# Designing a minibinder against an RsbRD N-terminal domain protein

The target is the RsbT co-antagonist protein RsbRD N-terminal domain-containing protein from a Gemmatimonadota bacterium.

Target sequence: MGVTDNEEVRVPGGIDLSRWLGARKEGLVENWMHELQARELGGGSGGPALVRRFASQLVELLPEMVGPYRNQIESRWDRLSELYGAVAAKRGLAAGEAIDELHVLRELVIRELYRDPPGHCDAPLVLREFLRLNRSLDRAVTHVSVGHTDALFFQFFEGDGVAVPALAADAFGAQAEEQLAEIASEVADILRQAPWNDGAREH

Starting binder, the first baseline: MSEKEKELDKLMEKHVASLFQGGLTDPERLKEVMNRMIKHRAGAGDDSSSSGPVTEEELEELRKKNPEAYDRVVGFFEKKFKKYQ

Co-folded model of the target and the binder:
Amino acid sequence: MGVTDNEEVRVPGGIDLSRWLGARKEGLVENWMHELQARELGGGSGGPALVRRFASQLVELLPEMVGPYRNQIESRWDRLSELYGAVAAKRGLAAGEAIDELHVLRELVIRELYRDPPGHCDAPLVLREFLRLNRSLDRAVTHVSVGHTDALFFQFFEGDGVAVPALAADAFGAQAEEQLAEIASEVADILRQAPWNDGAREH
Amino acid sequence: MSEKEKELDKLMEKHVASLFQGGLTDPERLKEVMNRMIKHRAGAGDDSSSSGPVTEEELEELRKKNPEAYDRVVGFFEKKFKKYQ
């Protein structure tokens, strides 16, 4: 006699952190960009439009990192985070400043969870999803650190002596935009295939 | 010691301090950053899995595959992270 699943109607449908984040994506991007722009009033070389593109894409993927398709999109999260770190280095940010930009996002999400919490939920279910959220952001910190350090390494160690940056500064921005678009396209393709990912139950 | 090497040493020390100030203070997290840099530089962009930490077996394979890239990354981190051990 299995558990009657007396919570099955309420718990799976009412407390999906992925859906909760998805419903708030635009507000999170605007609030995050507001905070980042306040910190960059002294200027950066990447331009506000490029930073907004990164902020939008990170916030777009965050629901998926805490959702059922995490395994399918995790490498894209990593690539996006590394690219963000490399771009932060070009923006002139110190590594710690790039990491702090992610801490700002974490704080904004936590404040929104407090202000407008998901509906009803068991404490274990909410805790599990909150831990997944924080682990996803910690993963981004690691990969931003990798990308930032790698961009610095490239500047000073040069690999095989063939300088990759024969490219001008605006060519770097265009290359970053192209990689962003590639990541977004890959994510869209993954999610388009996803309707079959409900467990493939047999009777 | 060349002027470029002196500038690099200062930049590397400032960079490590900046990572620390951003909260990347756990030696295991710093080692993870180094290990993922090794995977990136010695693995020629081959990312077969990114879900778990880089294993010691994987690191040894990368060392054999591209010892020059491996040693460059290790040299960067070992010189700057020893003072935090």
């Amino acid at each position: 006699m299995g558990v009657t699943d007396n919570e099955e109607v309420r718990v799976p449908g009412g407390i999906d952190l992925s859906r909760w984040l998805g419903a708030r994506k635009e507000g999170l991007v605007e609030n995050w960009m507001h905070e980042l722009q306040a910190r960059e009033l002294g200027g950066g070389s990447g331009g506000p439009a490029l930073v907004r593109r990164f902020a939008s894409q990170l916030v777009e993927l965050l629901p998926e990192m805490v959702g059922p398709y995490r395994n399918q999109i995790e490498s894209r999260w990593d690539r996006l985070s590394e690219l963000y770190g490399a771009v932060a280095a070009k923006r002139g940010l110190a590594a710690g400043e790039a990491i702090d930009e992610l801490h700002v996002l974490r704080e904004l999400v936590i404040r929104e969870l407090y202000r407008d919490p998901p509906g009803h939920c068991d404490a274990p279910l909410v805790l599990r999803e909150f831990l997944r959220l924080n682990r996803s952001l910690d993963r981004a910190v690691t990969h931003v650190s990798v990308g930032h350090t790698d961009a610095l390494f490239f500047q000073f160690f040069e690999g095989d002596g063939v300088a990759v940056p024969a490219l001008a500064a605006d060519a770097f921005g265009a290359q970053a935009e192209e990689q962003l678009a590639e990541i977004a396209s890959e994510v869209a393709d993954i999610l388009r295939q996803a309707p079959w990912n409900d467990g493939a139950r047999e009777h | 010691m060349s002027e470029k090497e002196k500038e690099l040493d200062k930049l590397m020390e400032k960079h490590v301090a900046s990572l620390f100030q951003g909260g990347l203070t756990d030696p295991e997290r710093l080692k993870e950053v180094m290990n993922r840099m090794i995977k990136h530089r010695a693995g020629a962009g081959d990312d077969s899995s990114s879900s778990g930490p880089v294993t010691e077996e994987e690191l040894e394979e990368l060392r054999k595959k591209n010892p020059e890239a491996y040693d460059r990354v290790v040299g960067f981190f070992e010189k700057k992270f020893k003072k935090y051990q």

All structures and outcomes here are computed predictions, and none has been checked by experiment.

## Helices 1 and 2 of the binder

Trial 1 is L11S+H15A. On helix 1, L11 rests against target L152 and F156, while H15 lies along target H148, T149 and L152 and hydrogen-bonds to T149. Predicted affinity is far lower, and no reliable binding pose emerges. Both replacements are small, so they probably leave this largely nonpolar surface uncovered.

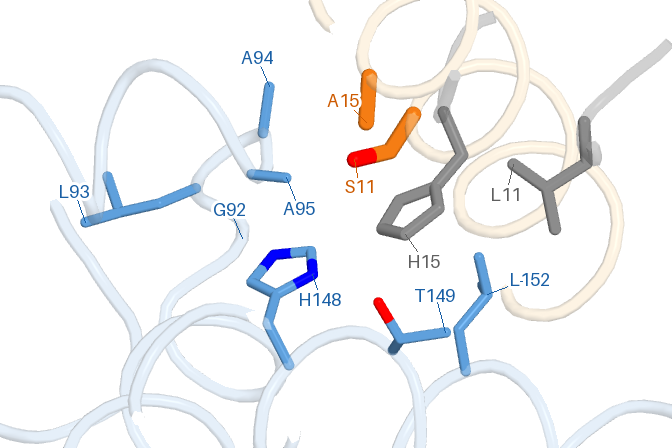
L11S+H15A is overlaid on the baseline pose near target H148, T149 and L152, with old side chains gray, new ones orange and target residues blue. Only one of the repeated predictions is pictured each time, with dashes for its possible hydrogen bonds; some don't hold up in repeat predictions, and the text doesn't count them.

Trial 2, L24A+V73I, changes a loop leucine that grazes target V141 and S145 and a helix 4 valine with no persistent target contact. The modelled interface deteriorates sharply, leaving the binder's placement uncertain. Such sparse contacts do not explain the loss, though either residue might support the binder's fold.

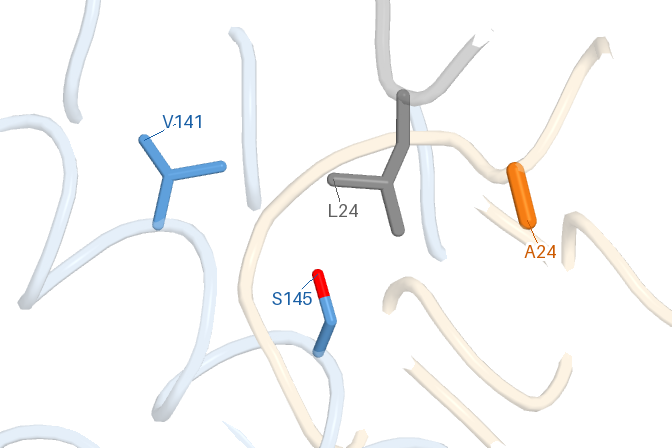
L24A is overlaid on the baseline pose beside target V141 and S145.

Trial 3 combines H15V+R41L. H15 hydrogen-bonds to target T149, and R41 on helix 2 holds target D150 through a salt bridge and a hydrogen bond to its backbone. Predicted affinity is much lower, with no dependable pose. Neither new side chain can form those polar bonds, which may be the cause.

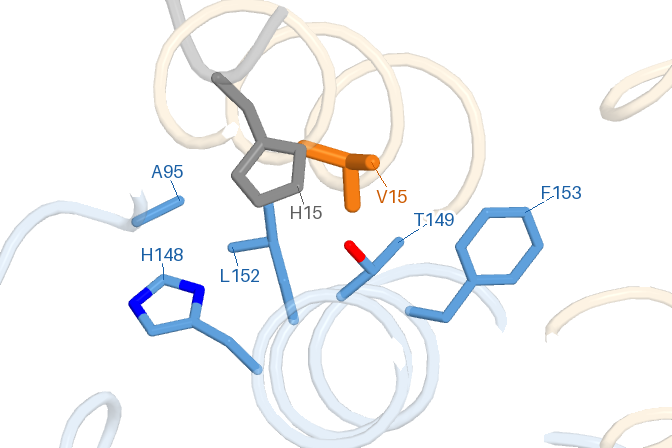
H15V is overlaid on the baseline pose near target H148, T149 and L152.

In trial 4, L24E+R41H alters the light contact with target V141 and S145 and the salt bridge to target D150. The modelled interface deteriorates so much that the pose is unresolved. Histidine is shorter than arginine and mostly neutral, while glutamate may be a poor neighbor for valine.

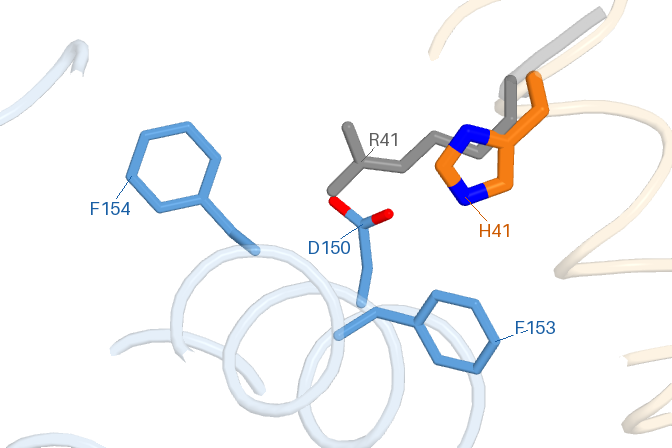
R41H is overlaid on the baseline pose near target D150, F153 and F154.

Trial 5 is L11F+S18K. L11 covers target L152 and F156, and S18, farther along helix 1, hydrogen-bonds to the backbone of target A95 and G96. The result is a far lower predicted affinity and no trustworthy pose. Both replacements are larger and may crowd the interface.

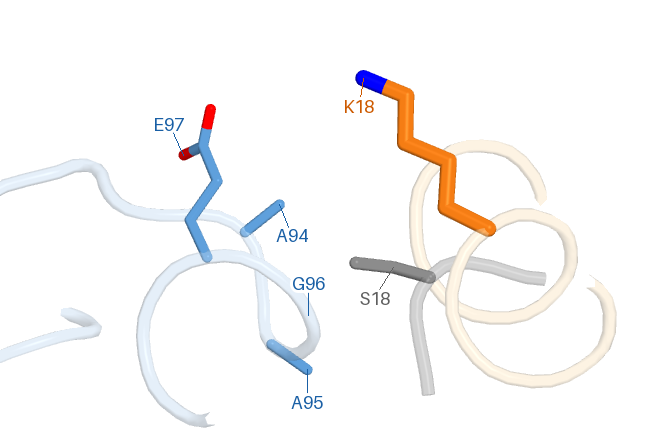
S18K is overlaid on the baseline pose beside target A94, A95, G96 and E97.

Trial 6, S18W+V33H, replaces that backbone-bonded serine and a helix 2 valine seated against target S145 and V146. The modelled interface deteriorates severely, and the binder finds no clear position. Tryptophan probably cannot fit so close to the target backbone, although the larger, polar histidine could also be responsible.

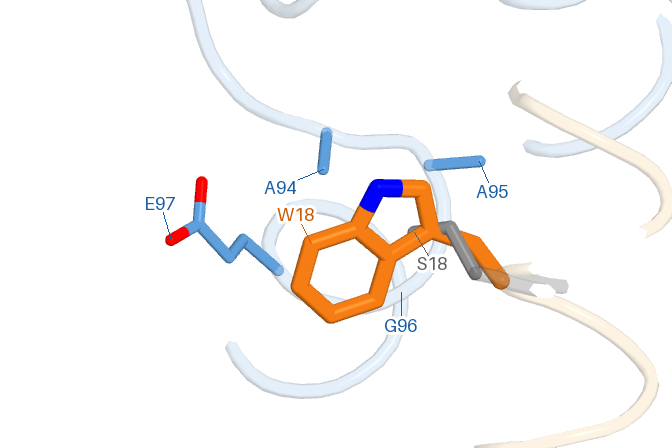
S18W is overlaid on the baseline pose beside target A94, A95, G96 and E97.

Trial 7 makes R29L+H40F on helix 2. R29 touches target D138 and hydrogen-bonds to its backbone and to target T142, while H40 only brushes target E82 and D150. The modelled interface improves greatly, and both mutations enter the baseline.

The pose shifts: L29 leans on target T142, and F40 nestles against target D150, F153, F154 and F157. Binder L8 and L11 now reach target F153, and binder R36 moves away from the like charge of target R139. Burying a nonpolar ring among the target's phenylalanines is a likely reason, but its share cannot be separated from that of L29.

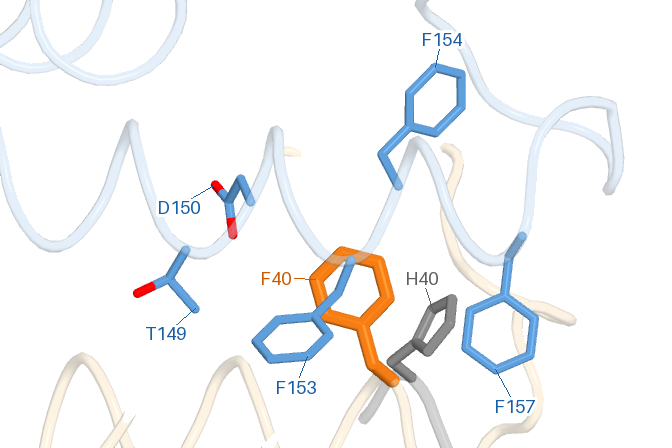
H40F is shown by target D150, F153, F154 and F157, with the old binder overlaid on the new pose.

## Around target T149 and F153

Trial 8 is E7Q+H15Q, both on helix 1. E7 lies against target F156, and H15 now contacts target T149, L152 and F153, still hydrogen-bonding to T149. Predicted affinity is far lower. Q7 keeps its contact and Q15 hydrogen-bonds to target H148 and T149, but the ring's packing is gone and binder V33 loses target S145, V146 and T149. Hydrogen bonding alone seems unable to replace histidine.

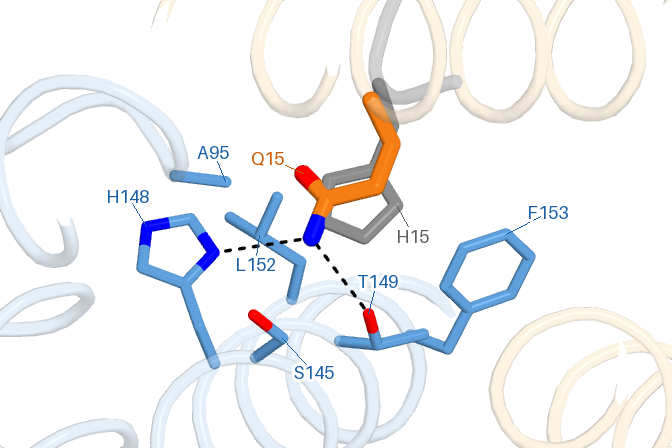
H15Q is shown near target H148, T149, L152 and F153.

Trial 9, L8V+H15R, changes the same histidine and a helix 1 leucine that touches target F153, F156 and F157. The modelled interface deteriorates drastically, with no credible pose. Valine may fall short of the aromatic rings, and arginine may be too long and charged for the histidine's niche.

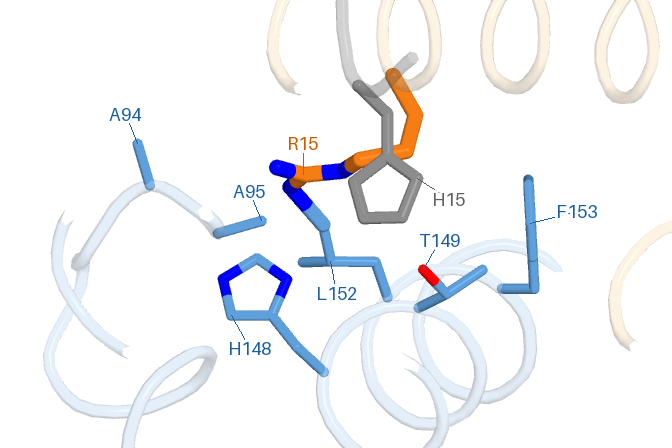
H15R is shown near target H148, T149, L152 and F153.

Trial 10 pairs F40I+S49G. F40 sits among target D150, F153, F154 and F157, whereas loop residue S49 makes no lasting contact. Much lower predicted affinity follows. I40 retains only target F153, G49 stays unengaged, and binder L8 loses target F157. Isoleucine probably cannot span the patch as a ring does, though glycine may also loosen the loop.

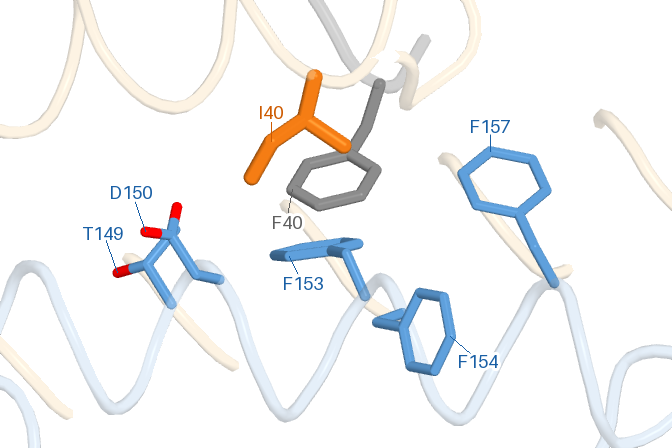
F40I is shown near target D150, F153, F154 and F157.

In trial 11, F40E+G45Q replaces that ring and a loop glycine that skims target F157. The modelled interface deteriorates heavily, and no pose can be trusted. A carboxylate among phenylalanines and beside target D150 would plausibly suffer both burial and repulsion.

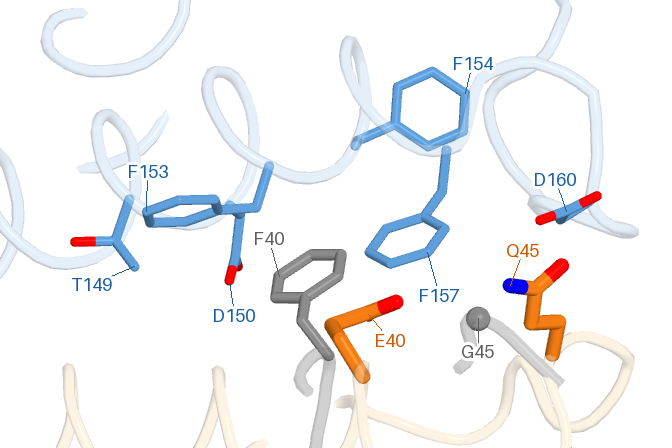
F40E+G45Q is overlaid on the baseline pose near target D150, F153, F154 and F157.

Trial 12 is H15Q+A44Q, changing the histidine against target T149, L152 and F153 and a loop alanine at the edge of target F157. Predicted affinity is far lower. Q44 remains peripheral, while Q15 bonds to target H148 and T149 and touches L152 but not F153. Binder V33 loses the same contacts as in trial 8, which points to the shared H15Q as the likely cause.

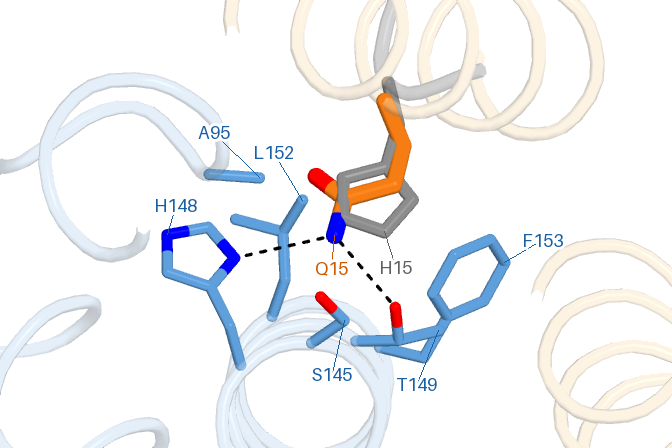
H15Q is shown near target S145, H148, T149, L152 and F153.

Trial 13 tests M12F+S18I on helix 1. M12 meets target F153, and S18 bonds to the backbone of target A95 and G96. The modelled interface deteriorates markedly, without a settled pose. Isoleucine lacks serine's hydroxyl, and either bulkier residue could obstruct the helix's approach.

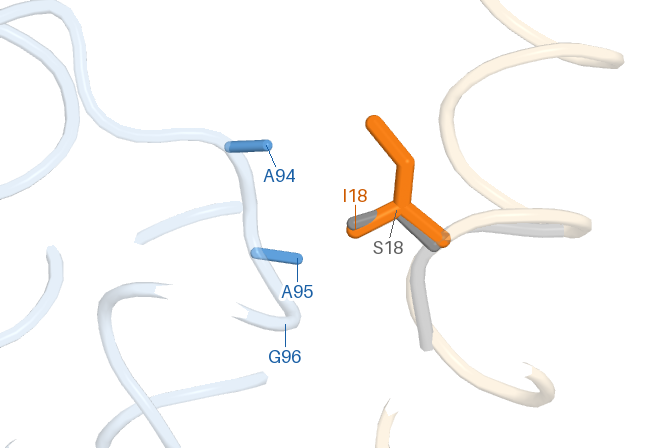
S18I is overlaid on the baseline pose beside target A94, A95 and G96.

## The binder's loop and flanking helices

Trial 14, S49I+F76M, changes a loop serine and a helix 4 phenylalanine, neither in sustained contact with the target. Predicted affinity is higher, and both mutations join the baseline.

I49 settles against target F154, F157 and V162, and the backbones of I49 and binder D47 hydrogen-bond to the backbone of target A163. Binder K4 gains a salt bridge with target D160, although binder V33 and M37 lose some packing. Isoleucine seems to anchor the loop by extending the hydrophobic interface. M76 stays off the target, but an indirect contribution remains possible.

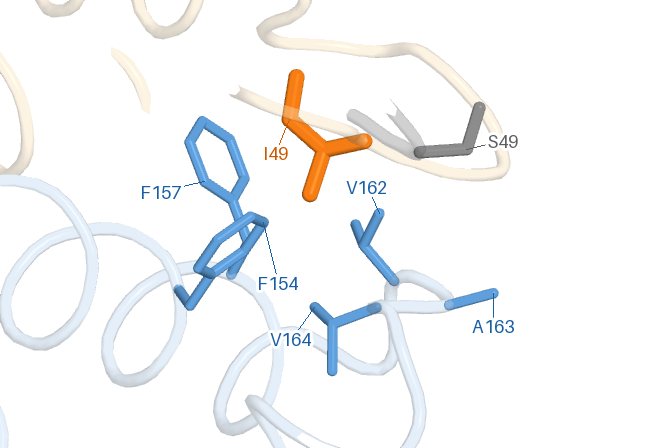
S49I is shown by target F154, F157, V162 and A163, with the old binder overlaid on the new pose.

Trial 15 is E7Q+L11H. E7 touches target F156, and L11 fits against target L152, F153 and F156. The modelled interface deteriorates steeply. Q7 disengages, H11 keeps only target F156, and the binder loop loses contacts with target F154 and A163. A polar ring likely suits this oily site poorly, though E7Q may contribute.

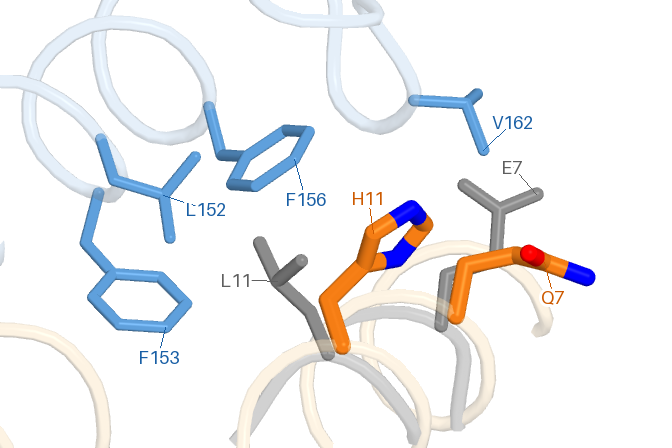
L11H+E7Q is shown near target L152, F153 and F156.

Trial 16 combines S18A+R36M. S18 bonds to the backbone of target A95 and G96, while R36 on helix 2 lies along target V146 and forms a salt bridge with target D150. Predicted affinity is much lower. M36 contacts target V146, T149 and D150 without the charge pairing, A18 only grazes its former partners, and binder D47 and S48 release target A163. Nonpolar contact apparently does not repay the lost polar bonds.

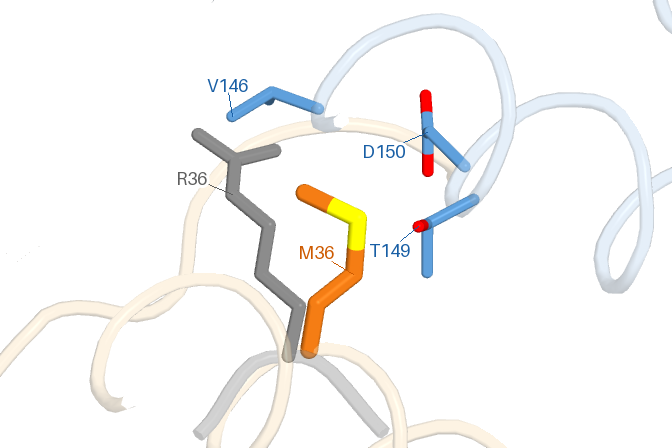
R36M is shown beside target V146, T149 and D150.

In trial 17, G22L+A44V changes a helix 1 glycine whose backbone bonds to target H103 and the loop alanine bordering target F157. The modelled interface deteriorates. L22 lies against target A95 and G96 and V44 against target F157, but the H103 bond disappears, as do binder S18's bonds to the target backbone. Leucine may wedge this end of the helix out of place.

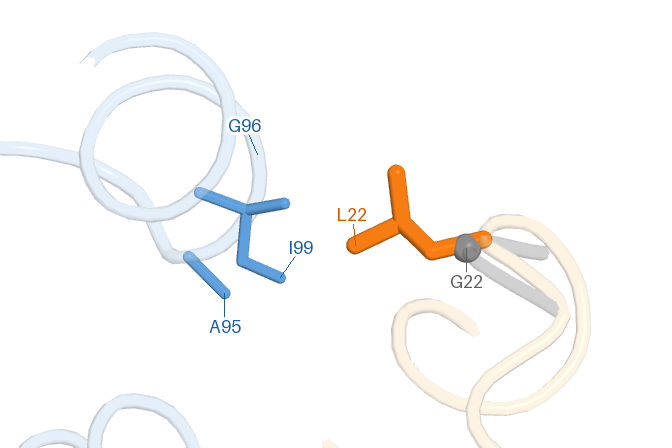
G22L is shown by target A95, G96 and I99, with the old binder overlaid on the new pose.

Trial 18 is R36M+G43Y, both on helix 2. R36 pairs with target D150 and touches target V146, while G43 lies at the fringe of target F157. Predicted affinity is far lower. The pose shifts, neither new residue holds the target, and binder K4 loses its salt bridge to target D160. Removing arginine's charge is a suspect, as in trial 16, but tyrosine's bulk may also matter.

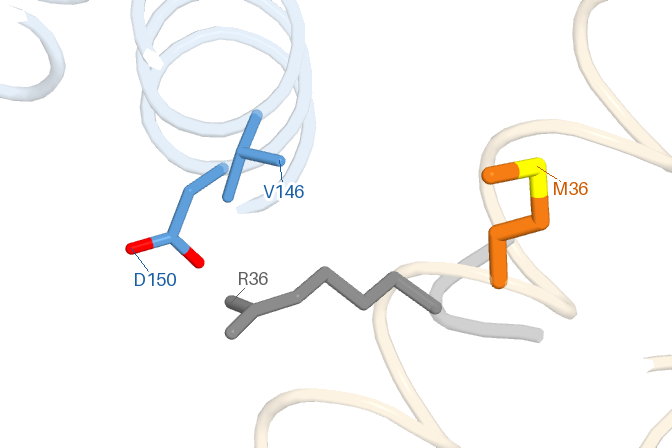
R36M is shown near target V146 and D150.

## What the target wants from a binder

The best design is the trial 14 baseline, carrying R29L+H40F+S49I+F76M. Its modelled interface is confidently placed and greatly improved over the start.

Final sequence: MSEKEKELDKLMEKHVASLFQGGLTDPELLKEVMNRMIKFRAGAGDDSISSGPVTEEELEELRKKNPEAYDRVVGMFEKKFKKYQ

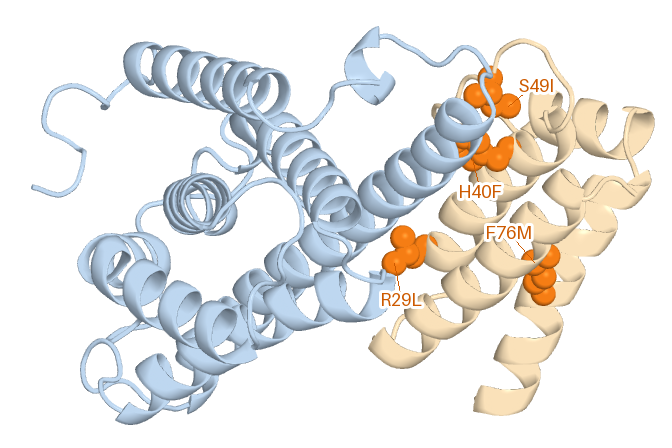
The final complex shows the target in pale blue, the binder in pale orange and side chains changed from the start as orange spheres.

The predictions favor broad hydrophobic coverage of target L152, F153, F154, F156, F157 and V162. On the binder, that means leucines at 8 and 11, methionines at 12 and 37, phenylalanine at 40 and isoleucine at 49. Binder L29 and V33 continue the packing toward target T142 and S145.

Around this core, the predictions favor specific polar partners: binder H15 to both pack and bond at target T149, R36 for target D150 and K4 for target D160. The small binder residues S18 and G22 allow hydrogen bonds to target A95, G96 and H103.

Since every mutation came paired with another, these individual preferences are inferences. The predictions argue against replacing binder H15, adding bulk at 18 or 22, shrinking or adding polarity at 8, 11 or 40, and removing the positive charges near target D150.